A phenylalanine on a helix of the target, an alpha/beta hydrolase from Burkholderiaceae, gives this site its most distinctive feature: a broad aromatic surface among leucines, alanines and charged side chains. The binder is a 65-residue minibinder that meets the site with its first and third helices.

Target sequence: MSADVLTLGERRVLVCPRHAIALASEADAVTLIGDAWSHEASWVAAPVEAVHPDFFRLETRVLGGIVQKFANYGIGLAIVGDIDGWLARSQALRAFVHESRRGGTVRFVANLDALAAGA

Starting binder: QALFIKAFFDVLILLEEIPPATHEERKRKVRELVDERERENPLLKVTPEQWAFINRTIDYVNENQ

Here is the predicted structure of the unmutated complex.
């Protein structure tokens, strides 16, 4: 699976392809972080299609474990696309996504352009 | 930082599991959980800024119920 590196504003971003799941576990996070380092990227952008559904189910602890890895290594993670279906199902996820807009390791954005504009 | 992230996601799971309750009851349950986590791991020290983040998250859940 190959990923592209883009410059979005002042950021170098490793962008996961849409056609396969790239992010389902902490091990996947470590792989992506390593790939980001290899390409001098400070961010990984994962389209929603490339993220395993368990990520959005808080009780699986997949999201929490992945966020810990990205935070530990100082690499940002952007989830790109429409997650309204998941937000409708979980008040706690809505709260986390809302508060994540104030900054932090993980961001939820509608498209890559939003990541370039919003730092 | 990693220890706080783990504890914070325990809070999110708790907030998802609690049936509708008063704002005060949610704050109490979250305080108890965090205090327990700090007792279990002395390296976990939740800062005032981290408590502010937790409290904003609780406020959001109560306002958007």
């Amino acid at each position: 699976m190959s990923a592209d590196v883009l410059t979005l504003g002042e950021r170098r971003v490793l962008v996961c392809p849409r056609h396969a799941i790239a992010l389902a576990s902490e091990a996947d996070a470590v792989t992506l972080i390593g790939d980001a380092w290899s390409h001098e990227a400070s961010w990984v952008a994962a389209p929603v299609e490339a993220v395993h559904p368990d990520f959005f189910r808080l009780e699986t602890r997949v999201l929490g474990g992945i966020v810990q890895k990205f935070a530990n290594y100082g690499i940002g993670l952007a989830i790109v696309g429409d997650i309204d279906g998941w937000l409708a199902r979980s008040q706690a996820l809505r709260a986390f996504v809302h508060e994540s807009r104030r900054g932090g390791t993980v961001r939820f954005v509608a498209n890559l352009d939003a990541l370039a504009a919003g730092a | 930082q990693a220890l706080f992230i783990k504890a914070f996601f325990d809070v999110l799971i708790l907030l998802e599991e609690i049936p509708p309750a008063t704002h005060e009851e949610r704050k109490r349950k979250v305080r108890e959980l965090v205090d327990e986590r700090e007792r279990e791991n002395p390296l976990l020290k939740v800062t005032p800024e981290q408590w502010a983040f937790i409290n904003r998250t609780i406020d959001y859940v109560n306002e958007n119920q």

That phenylalanine is target F96. All structures and outcomes here are computed rather than measured, so read every effect on binding as a prediction. Each step makes one or more replacements in the binder and is compared with the reference, meaning the best design so far.

## Step 1: F9S

Q: What does F9S, in helix 1, do to the starting design?

A: It is strongly disfavored by the calculation, and F9 stays. The ring lies against target L58, L63, G64 and F96, whereas serine only grazes G64. Losing that nonpolar cover probably explains the result. Binder A2 and E16 also lose hydrogen bonds to target Q68 and Q91, respectively.

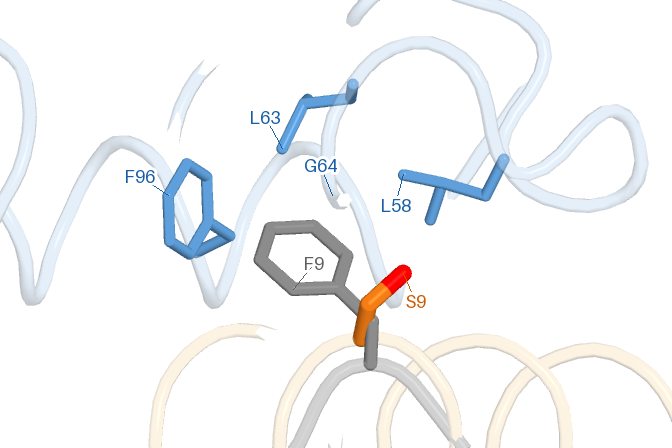
F9S beside target L58, L63, G64 and F96, with the old side chain gray, the new one orange and target residues blue. Each close-up shows one of several predicted models, with close polar atoms joined by dashes; a bond that most other predictions lack is treated as absent in the text.

## Step 2: T57V

Q: How does T57V, in helix 3, fare?

A: It is predicted to stabilize the complex and enters the reference. Threonine only skims target A95 and E99, while valine settles against E99, and binder F9 gains contact with target V67. Exchanging a hydroxyl for a methyl may suit the nonpolar stem of the glutamate without adding much bulk.

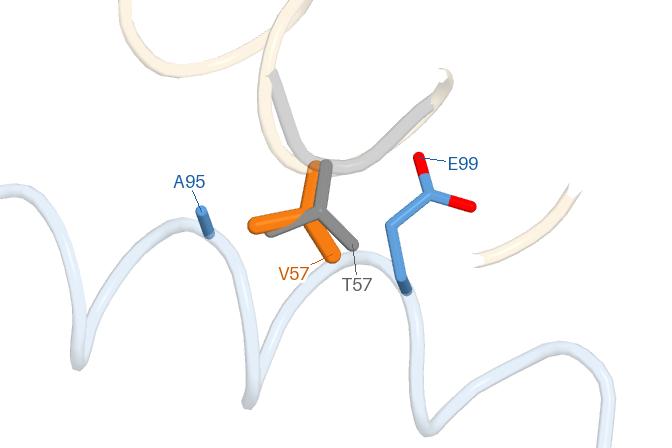
T57V with target A95 and E99.

## Step 3: I13N

Q: What happens when I13N puts a polar group on helix 1?

A: The prediction is essentially unchanged, so I13 is kept. Isoleucine rests on target L58, E59 and R61. Asparagine still touches L58 and hydrogen-bonds to the backbone of L58 and E59, while binder F9 loses target V67. The new bonds may offset the lost packing.

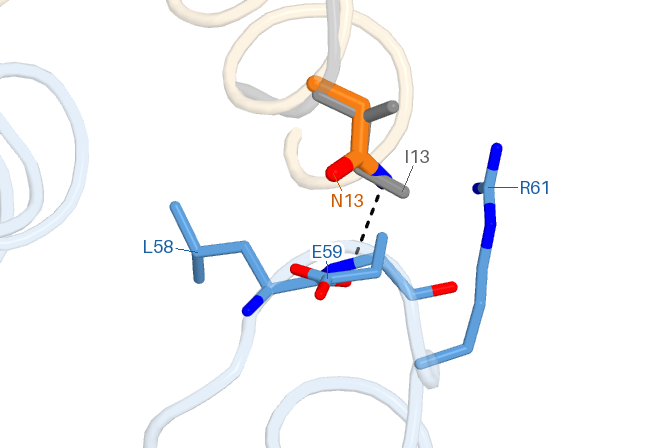
I13N with target L58, E59 and R61.

## Step 4: Y60M

Q: What is the effect of Y60M, late in helix 3?

A: The calculation disfavors it, and Y60 remains. Tyrosine spans target R94, A95 and H98. Methionine gives up R94, and binder E16 loses its hydrogen bond to the backbone of target A92. A broad ring seems to cover this stretch better than a narrow, flexible chain.

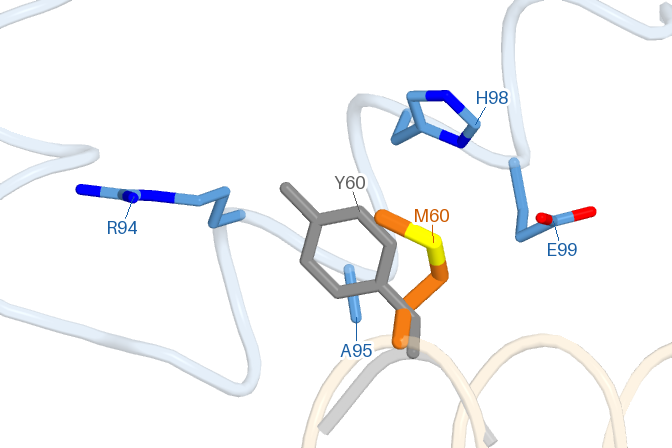
Y60M with target R94, A95, H98 and E99.

## Step 5: L12M

Q: Does L12M, a nonpolar exchange in helix 1, make a difference?

A: It is predicted to destabilize the complex and is set aside. Both side chains meet target L58, A92 and F96, so the contacts do not explain the outcome. One possibility is that the more flexible methionine costs more to hold in place.

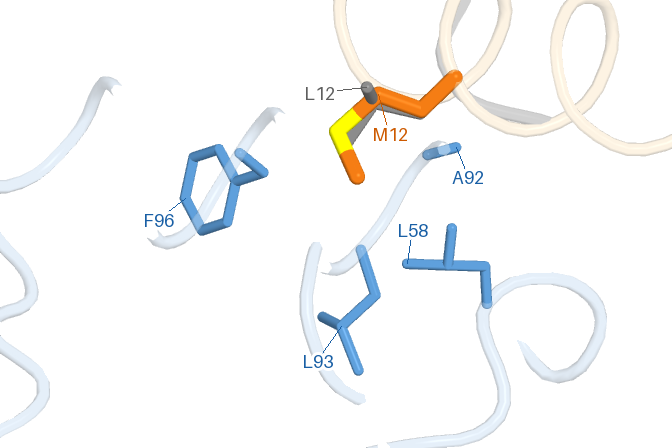
L12M with target L58, A92, L93 and F96.

## Step 6: F53M

Q: What comes of F53M, in helix 3?

A: This replacement is favored by the calculation and joins T57V in the reference. Either residue leans on target E99. Binder L12 loses its packing against target L58, as does binder R56 against E99, so the contacts offer no clear reason. Methionine may simply adapt to the glutamate more easily than a rigid ring does.

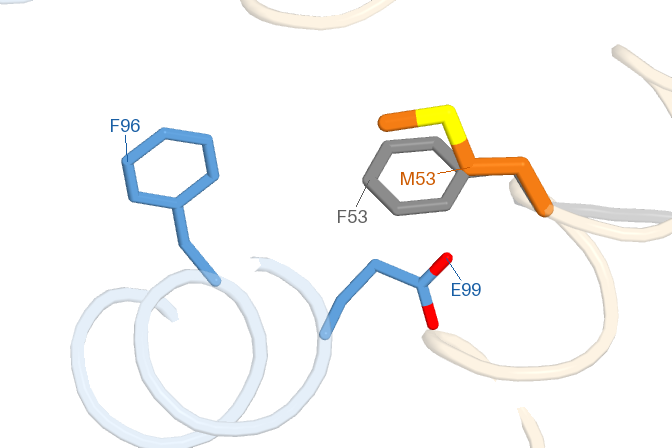
F53M with target F96 and E99.

## Step 7: I5Y+I13K+E16L

Q: How does helix 1 respond to I5Y+I13K+E16L?

A: The combination is predicted to destabilize the complex greatly, and none of it is kept. Where I5 meets target Q68, tyrosine also reaches V67 and A71 and adds a backbone hydrogen bond with Q68. Lysine, however, gives up the contacts of I13 with target L58, E59 and R61, merely brushing E59. L16 touches target A92 but lacks the glutamate's hydrogen bonds to S90 and the backbone of Q91 and A92.

Elsewhere, binder F4 gains a backbone hydrogen bond with target Q68, and binder K6 a salt bridge with target E26, while binder F9 and L15 lose target V67 and Q91, respectively. The losses at positions 13 and 16 plausibly outweigh the gains, but no single replacement can be blamed.

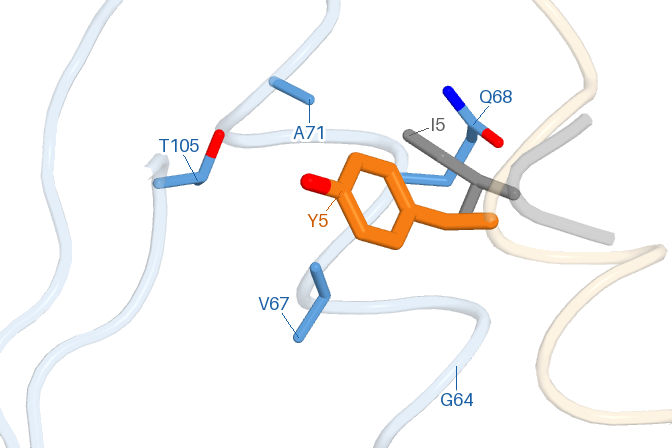
I5Y with target G64, V67, Q68, A71 and T105.

## Step 8: F9G

Q: What if F9G removes this helix 1 side chain altogether?

A: The change is disfavored by the calculation and dropped. Glycine makes no lasting contact where the ring meets target L58, L63, G64, V67 and F96. Binder I5 picks up target V67 and binder L12 regains target L58, apparently too little to compensate. Glycine may also loosen the helix.

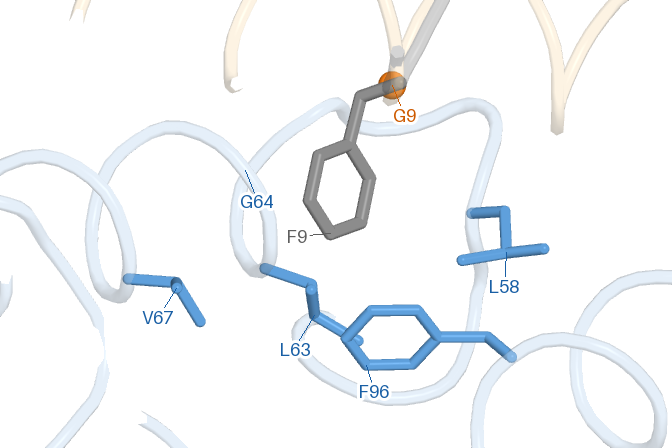
F9G with target L58, L63, G64, V67 and F96.

## Step 9: F9Y

Q: What if F9Y adds a hydroxyl to the same ring?

A: Tyrosine is predicted to destabilize the complex, so F9 stays. It hydrogen-bonds to the backbone of target L58, keeps L58, L63 and G64 and adds R61, but leaves V67 and F96. Binder I13 also loses target E59 and R61. Satisfying the hydroxyl may draw the ring out of its nonpolar seat.

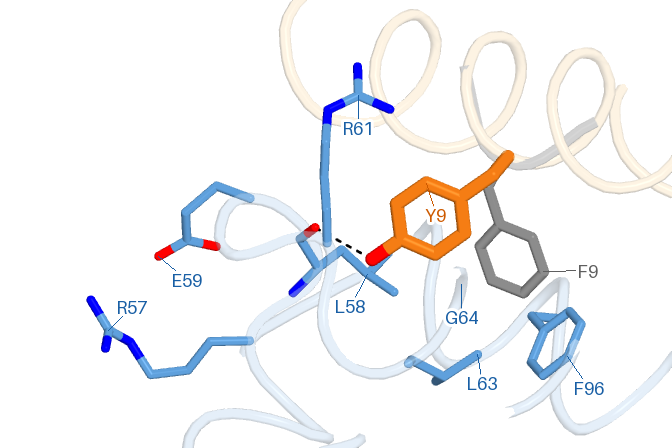
F9Y with nearby target residues, including L58, R61, L63, G64 and F96.

## Step 10: E16D

Q: How does E16D, a shorter acid in helix 1, compare?

A: The calculation has no real preference, and the reference keeps E16. Aspartate preserves the hydrogen bonds to target S90 and the backbone of Q91 and A92, suggesting that either carboxylate can reach them. Binder L12 gains target L58 and A92, and a backbone hydrogen bond with target Q91 appears at binder N64 and disappears at binder L15.

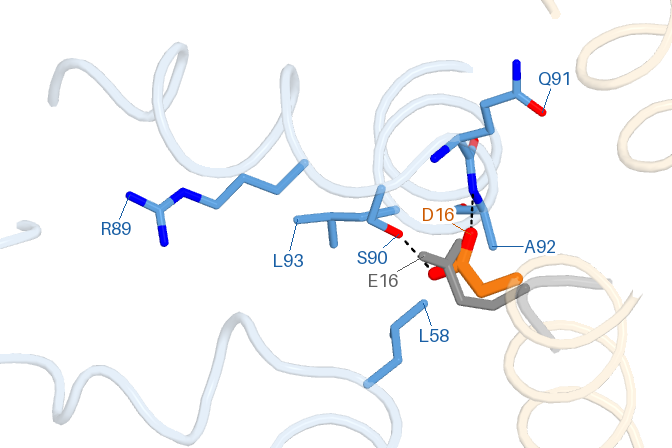
E16D with target L58 and the stretch from R89 to L93.

## Step 11: L15I

Q: Does moving a side-chain branch with L15I, in helix 1, matter?

A: Predicted stability is about the same, and the reference is unchanged. Isoleucine retains the backbone hydrogen bond with target Q91 and adds contact with A92. That small nonpolar gain seems insufficient to shift the result.

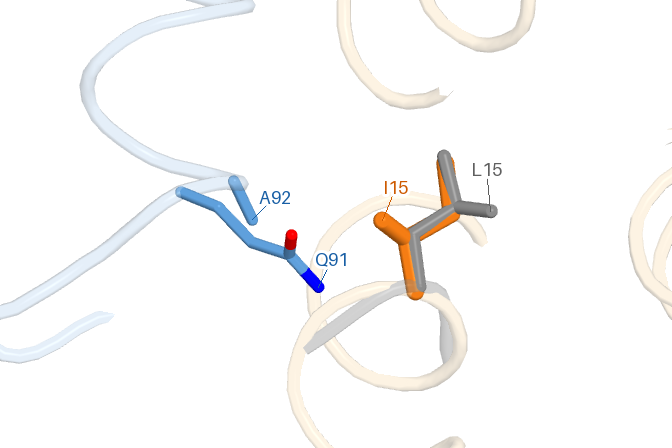
L15I with target Q91 and A92.

## Step 12: D10Q

Q: What follows when D10Q takes a charge off helix 1?

A: The computed effect is negligible, and D10 is retained. Aspartate forms a salt bridge with target R61, which glutamine hardly contacts. The bridge may be worth little, as is common when water competes for both charges.

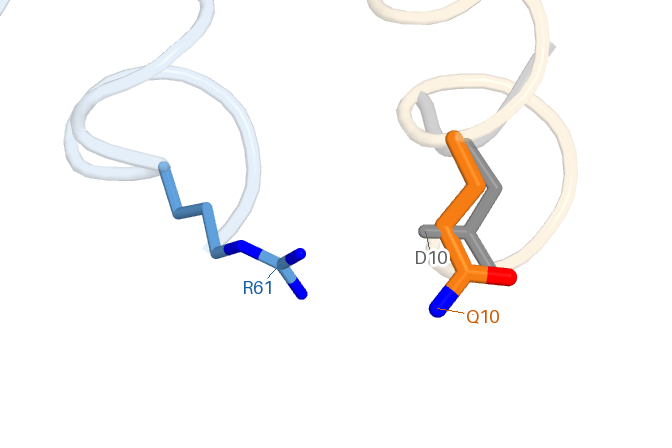
D10Q with target R61.

## Step 13: D10E

Q: What about D10E, which carries the charge on a longer chain?

A: It comes out level in the calculation and is not adopted. The salt bridge to target R61 fades to a glancing contact, binder L12 gains target L58, and binder L15 loses its hydrogen bond with target Q91. Again the bridge appears dispensable.

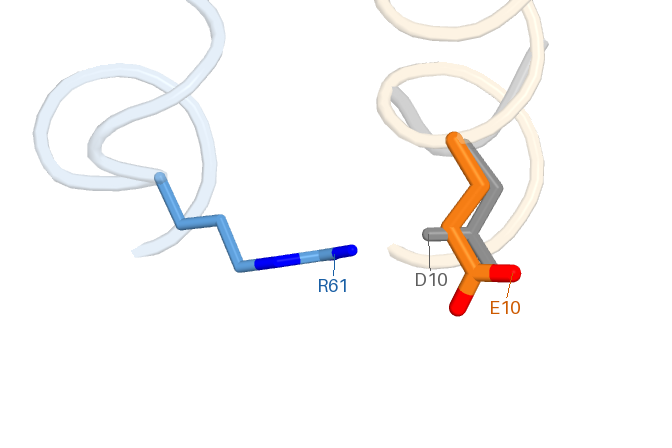
D10E with target R61.

## Step 14: V57F

Q: What does V57F do in helix 3?

A: The calculation strongly disfavors it, so V57 stays. Valine touches target E99, while phenylalanine extends to A95 and F96 as well, and binder L15 loses its hydrogen bond with target Q91. These contacts hardly explain so large a penalty. The ring may be too bulky, disturbing how the helices sit.

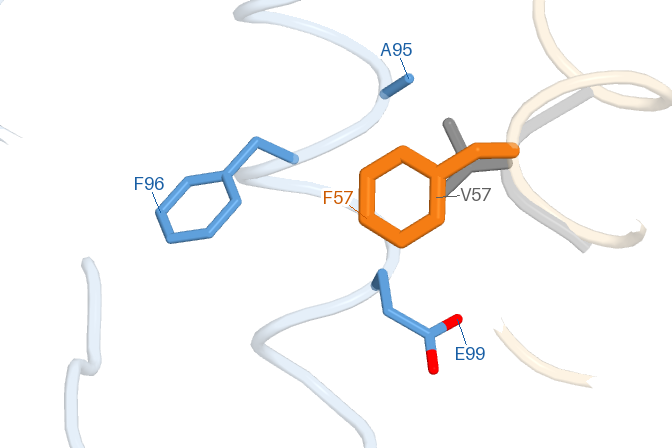
V57F with target A95, F96 and E99.

## Step 15: L15I+E16D+P20D

Q: What results from L15I+E16D+P20D, in helix 1 and the following loop?

A: Together they are predicted to stabilize the complex, and all enter the reference. I15 trades a backbone hydrogen bond with target Q91 for contact with A92. D16 maintains the bonds to target S90, Q91 and A92, and neither residue at position 20 engages the target steadily. Binder L12 gains target L58 and A92, while binder F9 loses target V67.

L15I and E16D are each neutral alone, so the gain could come from their pairing, from the altered loop, or both. No variant isolates P20D.

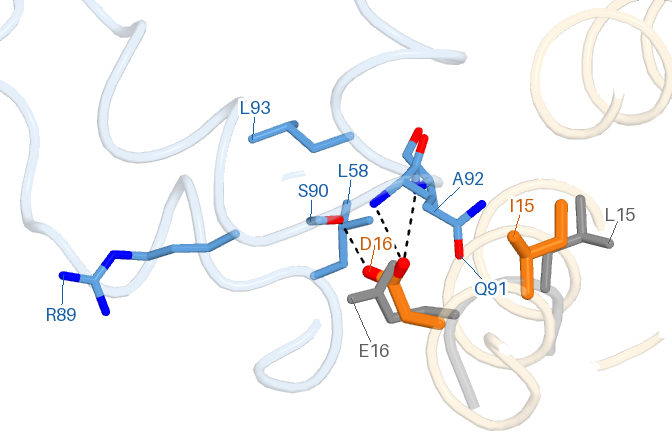
E16D and L15I with target L58 and the stretch from R89 to L93.

## Step 16: N64Q

Q: How does N64Q, in the binder's tail, turn out?

A: It is neither favored nor disfavored by the calculation, and N64 remains. Both amides only brush target R94, so the extra length appears to offer nothing useful.

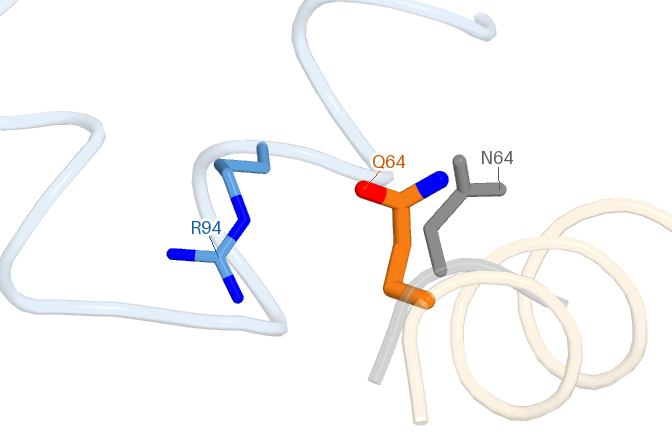
N64Q with target R94.

## Step 17: A2Y

Q: What changes with A2Y, at the start of helix 1?

A: Predicted binding stays about level, and A2 is kept. Both residues rest against target Q68 and share a backbone hydrogen bond with it. The ring finds no new partner, which may be why its size matters little.

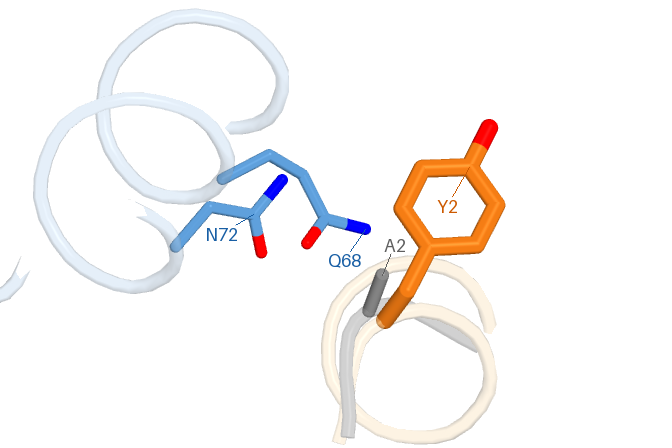
A2Y with target Q68 and N72.

## The resulting design

The best design overall is the reference from step 15, carrying L15I+E16D+P20D+F53M+T57V. The calculation strongly favors it over the start, and its interface is modeled with confidence.

Final binder: QALFIKAFFDVLILIDEIPDATHEERKRKVRELVDERERENPLLKVTPEQWAMINRVIDYVNENQ

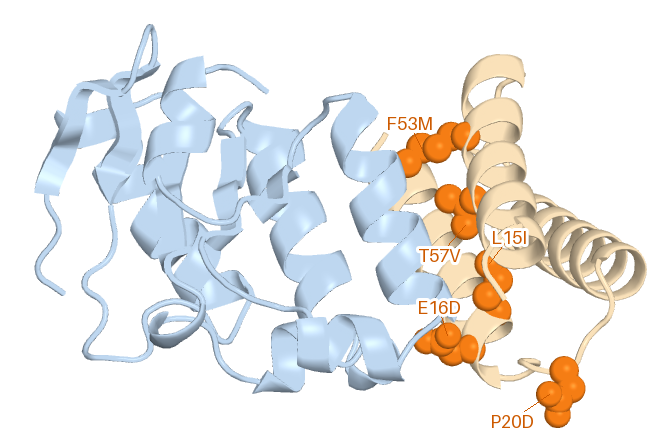
The whole final complex, with the target pale blue, the binder pale orange and side chains that differ from the start as orange spheres.

## What this target wants

On binder helix 1, the predictions favor a nonpolar face over target L58, L63, G64 and F96, with phenylalanine at 9 and leucine at 12, alongside F8. Position 13 accepts isoleucine or a backbone-bonding asparagine. At 16, either acid can bond to target S90 and the backbone of Q91 and A92, and aspartate is favored in company with binder I15 and D20.

On helix 3, they favor methionine at 53 and a compact valine at 57 against target E99, and tyrosine at 60 across target R94, A95 and H98. Binder positions 2, 10 and 64 tolerate the replacements tried.

The predictions argue against shrinking F9 or adding a hydroxyl to it, methionine at 12 or 60, phenylalanine at 57, and the combination I5Y+I13K+E16L. Side chains that fit their place appear to matter more than extra contact.